Q: The target is an AB hydrolase-1 domain-containing protein from Candidatus Curtissbacteria.

Target sequence: MFREKRSFKNSRGLNLLAIFEGRNRNSPAVVMCHGFGSSKDSESTSDLAQKLITSGFNVYRFDFTGCGQSEGNLDQCTPNAGLDDLSSAVRNLGKEKFALYGSSYGGFISLMYASGKKITSS

Starting nanobody, numbered sequentially: QVQLVESGGGLVQPGGSLRLSCAASGSISSAVEMGWYRQAPGEQRESVASMLRFGITYYADSVKGRFTISRDNAKNTVALQMNSLKPEDTAVYYCHAIFQEGLGFHFYWGQGTQVTVSS

The two are predicted to dock like this:
């Protein structure tokens, strides 16, 4: 059993907060991307993280720019900022394999990360 | 299956320049991210620069303003232009790429290319 509080900077120099948690460090890792205005510590995010851990995954959950305990303001929580935050979180995770989970805004960011499409304002 | 091949390393004087190149083969899709790490003897590997498919970049503080990353998404290639090189930049430089494979994402690494900055 392990639980690690982490902080890291995104490419814009803002400090973001994360929790990496699980039972076995060699288990598959899931990066959780929360919804707009939510956080890594919301009740729904925390509950899902525990279910994933019980099912044998390690969970990496972080706060997007301007959300939770991360630096910035909510009006900076744009699609491009979210992609930068996610890329920076993946770099901090330091695992050679991972999956993504996302809801709402985090789901959108996760899909854009995978597809590589440019984000337009809409 | 994915293989990364680096080139462009070598010996250079302080203040000089080098350009590293890397190509990924063995995948039909574009990499989600490509970039560079480095490791000096006795030190941990550190991220130097990376770029997402559509241009969001990261640079380590120690290289900002001196190094420039670029990539060609269609060819799955990435390059690192290294200017104003310092002895502290001496390291083995590893190309990396992230590819989506099924429902997951996998990191791939090159074999490394030596960069030596000395008089």
């Amino acid at each position: 059993m392990f639980r690690e509080k982490r902080s890291f900077k995104n490419s814009r120099g803002l400090n973001l907060l994360a929790i990496f948690e699980g039972r076995n460090r060699n288990s598959p890792a899931v990066v959780m991307c929360h919804g707009f205005g939510s956080s890594k510590d919301s009740e729904s995010t925390s509950d899902l993280a525990q279910k994933l851990i019980t099912s044998g995954f390690n969970v990496y959950r972080f706060d997007f720019t301007g959300c939770g305990q991360s630096e910035g303001n909510l009006d900076q929580c744009t699609p491009n900022a979210g992609l930068d935050d996610l890329s920076s979180a993946v770099r901090n995770l330091g695992k050679e394999k991972f999956a993504l989970y996302g809801s709402s805004y985090g789901g959108f960011i996760s899909l854009m990360y995978a597809s590589g499409k440019k984000i337009t304002s809409s | 299956q994915v293989q990364l091949v680096e080139s462009g390393g070598g010996l250079v004087q302080p203040g000089g320049s080098l350009r590293l190149s890397c190509a990924a083969s063995g995948s039909i899709s574009s990499a989600v991210e490509m970039g560079w790490y480095r490791q000096a003897p006795g030190e941990q590997r550190e991220s130097v620069a990376s770029m997402l498919r559509f241009g969001i970049t990261y640079y380590a503080d120690s290289v900002k303003g001196r190094f420039t990353i670029s990539r060609d998404n269609a060819k799955n290639t990435v390059a690192l232009q290294m200017n104003s090189l310092k002895p502290e930049d001496t390291a083995v430089y590893y190309c990396h790429a992230i590819f989506q494979e099924g429902l997951g994402f996998h990191f791939y690494w090159g074999q490394g290319t030596q960069v030596t900055v000395s008089s």

A: All structures and binding outcomes here are predictions, untested by experiment.

Q: Would you expect F107R to destabilise the complex?

A: No, the complex is likely stabilised, and this mutant becomes the parent. In CDR3, F107 lies against target V90, K95, E96 and F98. Arginine keeps the backbone pairing with E96 and adds a hydrogen bond to V90's backbone, which may outweigh the lost aromatic packing.

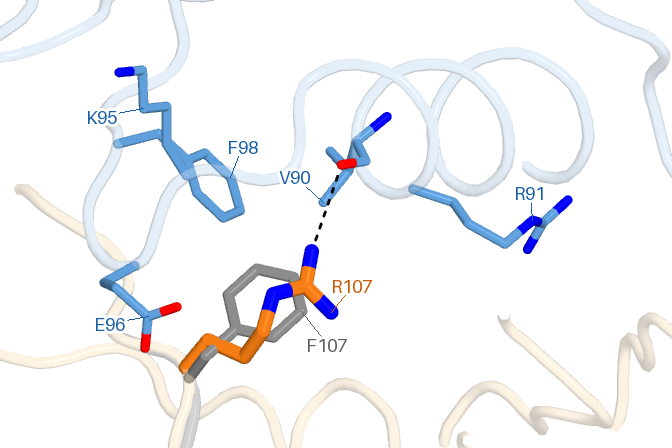
F107R beside target V90, K95, E96 and F98, with the old side chain gray, the new one orange and the target blue. The close-ups each come from a single predicted structure, whose polar contacts are dashed; the text counts only contacts that most of the models share.

Q: Do E33I, F54T, T57K and F105W together cost any binding?

A: Yes, predicted binding falls, so the parent stays. The nanobody docks differently: position 105 leaves target F98, L100, Y113 and A114 for a patch around S44 and L48, and position 33 loses its hydrogen bond to target S87. No single edit can be blamed.

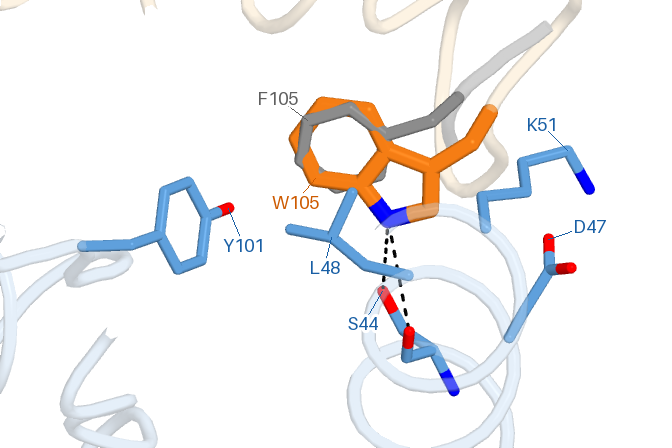
F105W near target S44, D47, L48, K51 and Y101, with the old binder overlaid on the new pose.

Q: How does binding shift, if at all, with R53K?

A: It shows no real shift in the prediction, and R53 stays. This CDR2 arginine hydrogen-bonds to the backbone of target A114 and S115. Lysine keeps the S115 bond and the contact with target G116, which apparently suffices.

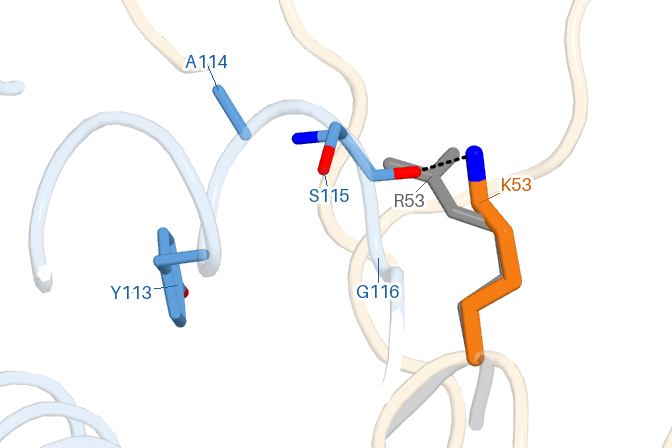
R53K beside target A114, S115 and G116.

Q: Does the L52F mutant lose or gain affinity relative to the parent?

A: It loses a great deal of predicted affinity and is dropped. In CDR2, L52 fits among target L83, S87 and Y113, whereas phenylalanine reaches only S87. Binder E33 also loses target S87, and binder I56 loses N80, suggesting that the larger ring displaces its neighbours.

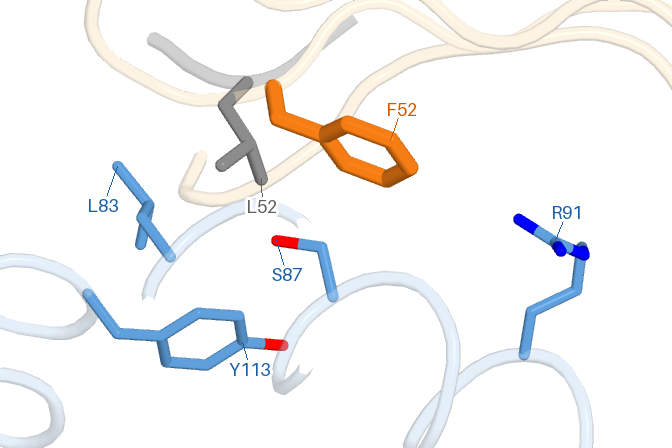
L52F with target L83, S87, R91 and Y113.

Q: After I56E, how well does the nanobody bind?

A: Probably far less well, so I56 stays. This CDR2 isoleucine rests on the target helix at N80, L83 and D84. Glutamate instead forms a salt bridge with target K118, while binder contacts with target S87 and R91 disappear. A negative charge may be unwelcome beside D84, and the bridge seems a poor substitute for packing.

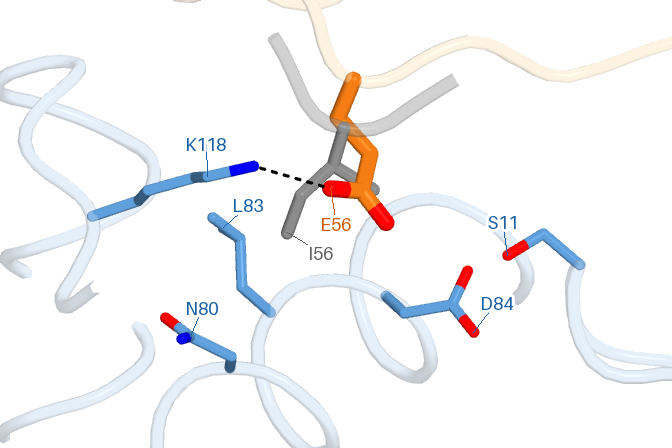
I56E with target N80, L83, D84 and K118.

Q: Would you expect L103V to destabilise the complex?

A: No, stability likely stays the same, and the parent is retained. Either side chain at this CDR3 position only grazes target A99, so there is probably little to gain or lose.

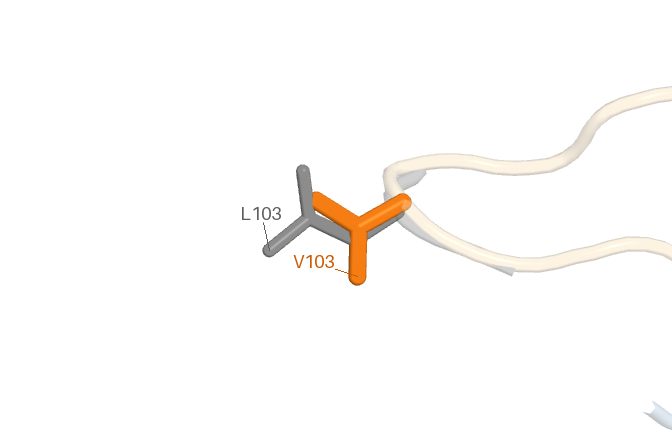
L103V, with no target residue near enough to draw.

Q: Does F54E cost anything in binding?

A: No, it gains predicted binding and is carried forward. In CDR2, F54 lies against target L83, G116, K117 and K118, while glutamate makes no lasting contact. Elsewhere, binder E33 gains a salt bridge with target R91, and binder R107 a hydrogen bond to target K95's backbone, although a few other contacts go. The benefit may therefore be indirect.

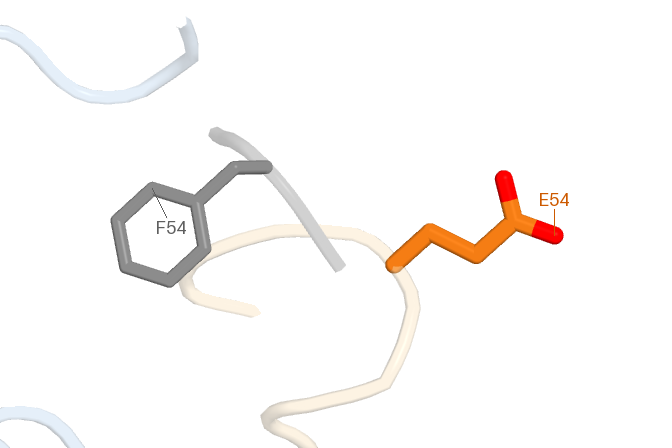
F54E, with the old binder overlaid on the new pose and no target residue near enough to draw.

Q: How does binding shift, if at all, with V32R?

A: Predicted binding shifts downward, so V32 stays. This CDR1 valine touches target Y113. Arginine keeps that contact and bonds to Y113's backbone, and nearby binder I28 and S30 gain backbone bonds. However, binder E33 and S50 lose their links to target R91, and binder L52 leaves Y113. Those losses seem to outweigh the additions.

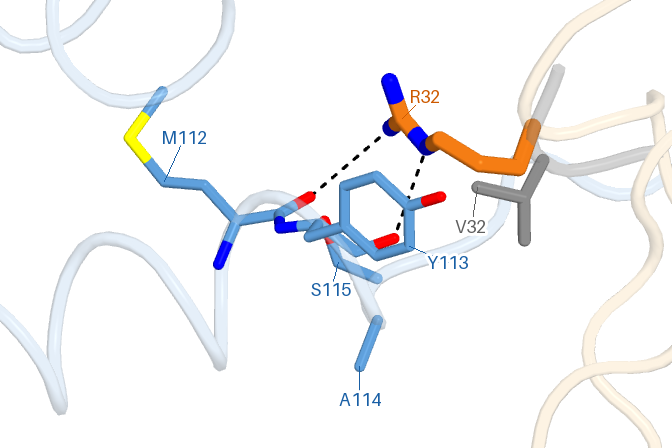
V32R beside target M112, Y113, A114 and S115.

Q: Does F105M lose or gain affinity relative to the parent?

A: Neither, as modelled, and F105 stays. Methionine preserves this CDR3 position's backbone pairing with target F98 and its packing against F98, Y113 and A114, though not L100. A flexible hydrophobic chain can apparently stand in for the ring.

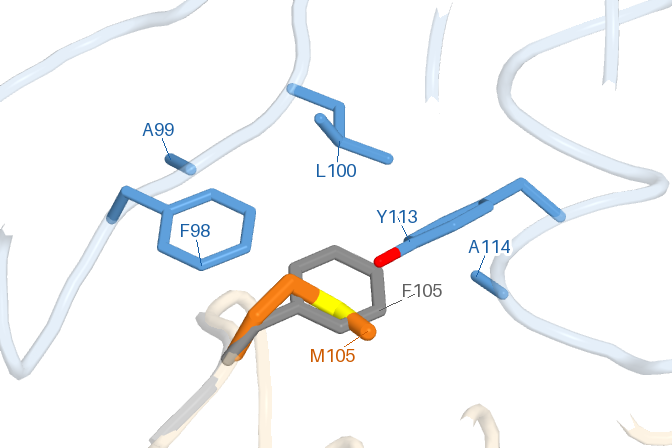
F105M among target F98, L100, Y113 and A114.

Q: After E54L, Y58H, G104L and H106R, how well does it bind?

A: Probably better than before, and all four edits enter the parent. L54 settles against target M112, G116, K117 and K118. H58 touches target R91 as tyrosine does, but adds a hydrogen bond, while binder E33 loses its bridge to R91. L104 meets target A99, where glycine offers no side chain, and R106, like histidine, leans on target K97. The extra packing and bonding plausibly help, but the credit cannot be divided.

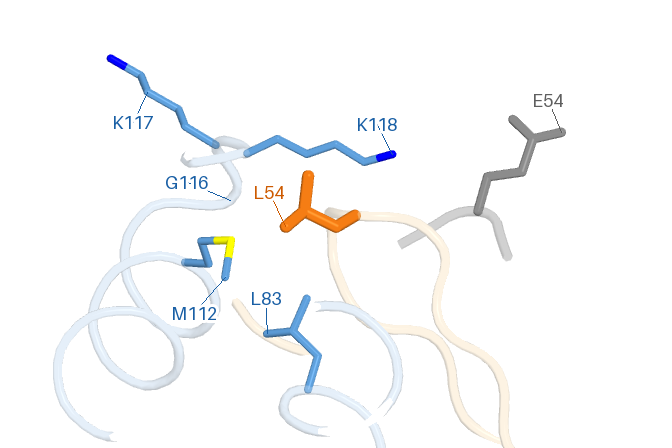
E54L near target M112, G116, K117 and K118, with the old binder overlaid on the new pose.

Q: Would you expect V32I, L103E, F105L and R106G to destabilise the complex?

A: Yes, it is likely destabilised, and the parent stands. G106 gives up the packing against target K97, and L105 no longer reaches target A114, although I32 now does. Position 103 remains peripheral. Smaller side chains and a more flexible CDR3 may be responsible, but no edit is isolated.

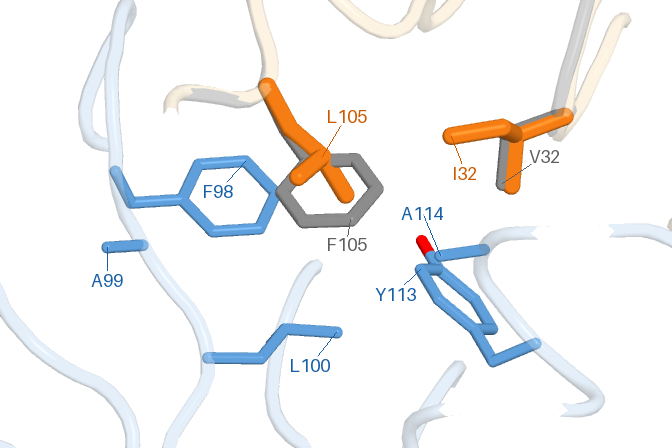
F105L and V32I with target F98, L100, Y113 and A114.

Q: Does L54I cost any binding?

A: No cost is predicted; binding holds, and L54 stays. Isoleucine keeps target G116, K117 and K118 while trading M112 for L83, seemingly an even exchange of hydrophobic contacts.

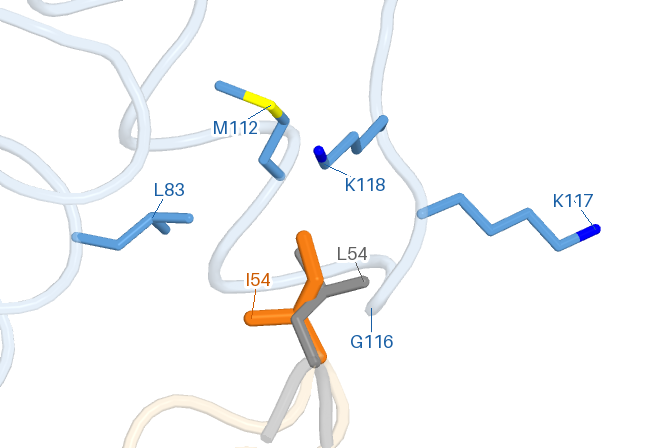
L54I among target L83, M112, G116, K117 and K118.

Q: How does binding shift, if at all, with R53T, I56F, F105P and R106N?

A: It is predicted to shift sharply downward, and the mutant is discarded. No reliable binding arrangement emerges, so there are no new contacts to interpret. Proline lacks the backbone NH and could disrupt position 105's pairing with target F98, but the other edits also alter residues that touch the target.

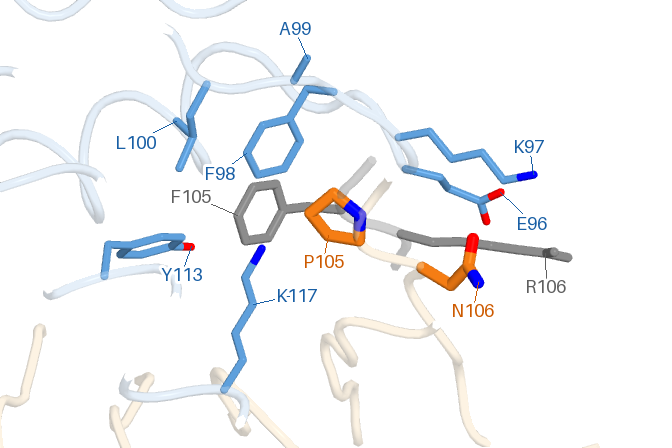
F105P and R106N with target E96, K97, F98, L100 and Y113.

Q: Does L52H lose or gain affinity relative to the parent?

A: Neither gain nor loss is expected, so L52 stays. Histidine gives up target S87 but keeps L83 and Y113, adding a hydrogen bond to Y113's backbone. Its smaller, polar ring may fit where phenylalanine's does not.

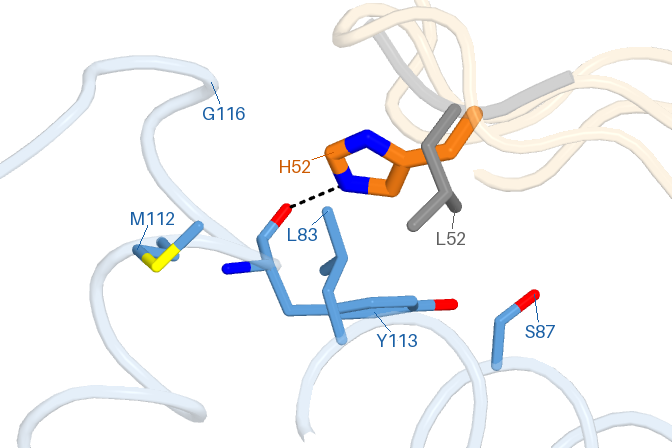
L52H beside target L83, S87 and Y113.

Q: After S50G, L54T, L104P and R106D, how well does it bind?

A: Probably less well, leaving the parent unchanged. G50 loses serine's hydrogen bond to target R91, T54 covers less of the target loop from G116 to K118, and P104 moves from target A99 to K97. D106 gains a salt bridge with K97, apparently too little to offset the combined changes.

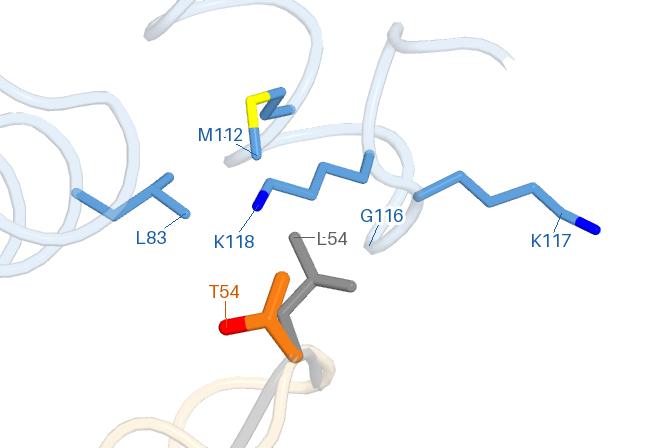
L54T with target L83, M112, G116, K117 and K118.

Q: Would you expect T57S to destabilise the complex?

A: No, stability likely stays the same, and T57 remains. This CDR2 threonine only brushes target S11. Serine bonds to S11 through its own backbone, so the side chain may matter little here.

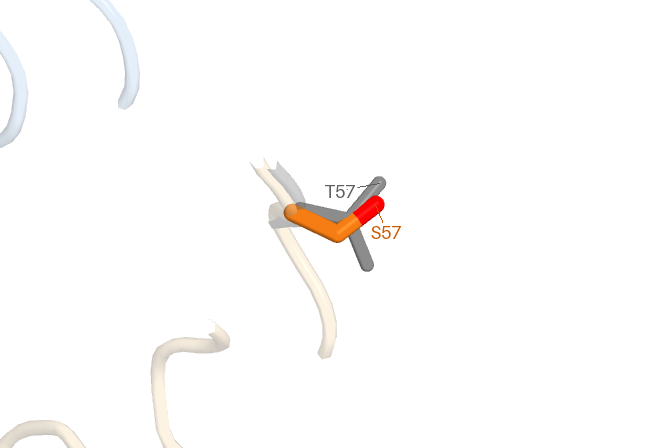
T57S, with no target residue near enough to draw.

Q: Do V32N, T57S, I98L and R107Y cost any binding?

A: Yes, much predicted binding is lost, and the parent stays. Y107 keeps the pairing with target E96 but lacks arginine's bonds to the backbone of target V90 and K95. Binder E33 loses target S87, and binder S47 and H58 lose interactions with target R91. New bonds from N32 to the backbone of target Y113 and A114, and L98's added contact with Y113, do not seem to compensate. T57S is neutral alone, which points toward the other edits without singling one out.

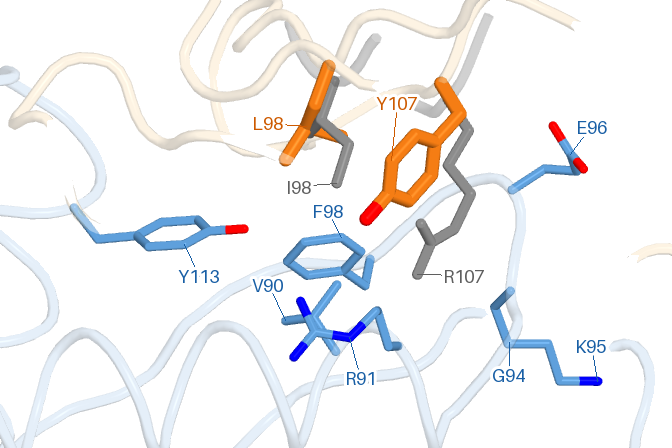
R107Y and I98L with target V90, K95, E96, F98 and Y113.

Q: Which design is best overall?

A: The parent carrying F54L, Y58H, G104L, H106R and F107R. It is predicted to bind far better than the starting nanobody, with a confidently modelled interface.

Final sequence: QVQLVESGGGLVQPGGSLRLSCAASGSISSAVEMGWYRQAPGEQRESVASMLRLGITHYADSVKGRFTISRDNAKNTVALQMNSLKPEDTAVYYCHAIFQEGLLFRRYWGQGTQVTVSS

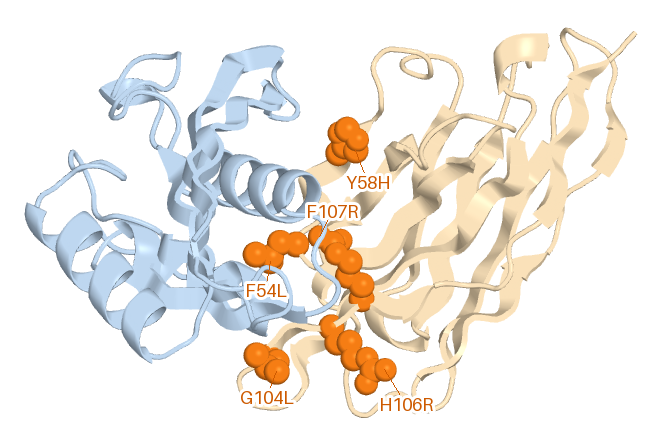
The whole final complex, with the target pale blue, the binder pale orange and side chains that differ from the start as orange spheres.

Q: What does this target want from a binder?

A: The predictions favor a CDR3 whose backbone pairs with target E96 and F98 through positions 107 and 105. Position 105 suits phenylalanine or methionine against target F98, Y113 and A114. Position 107 suits arginine, which can donate hydrogen bonds to the backbone of target V90 and K95.

Against the target helix from N80 to R91, they favor isoleucine at binder 56, leucine or histidine at 52, and polar partners for target S87 and R91, supplied by binder E33, S50 and H58. Valine at 32 does better than arginine beside target Y113. Position 54 is more permissive: leucine and isoleucine are comparable, and glutamate beats phenylalanine without a lasting contact. Conservative edits at 53, 57 and 103 change little.

The clearest things to avoid are phenylalanine at 52 and glutamate at 56. Tryptophan or proline at 105 is suspect, though each appears only alongside other edits. A new salt bridge or hydrogen bond does not ensure better predicted binding, especially when existing contacts with the helix are lost.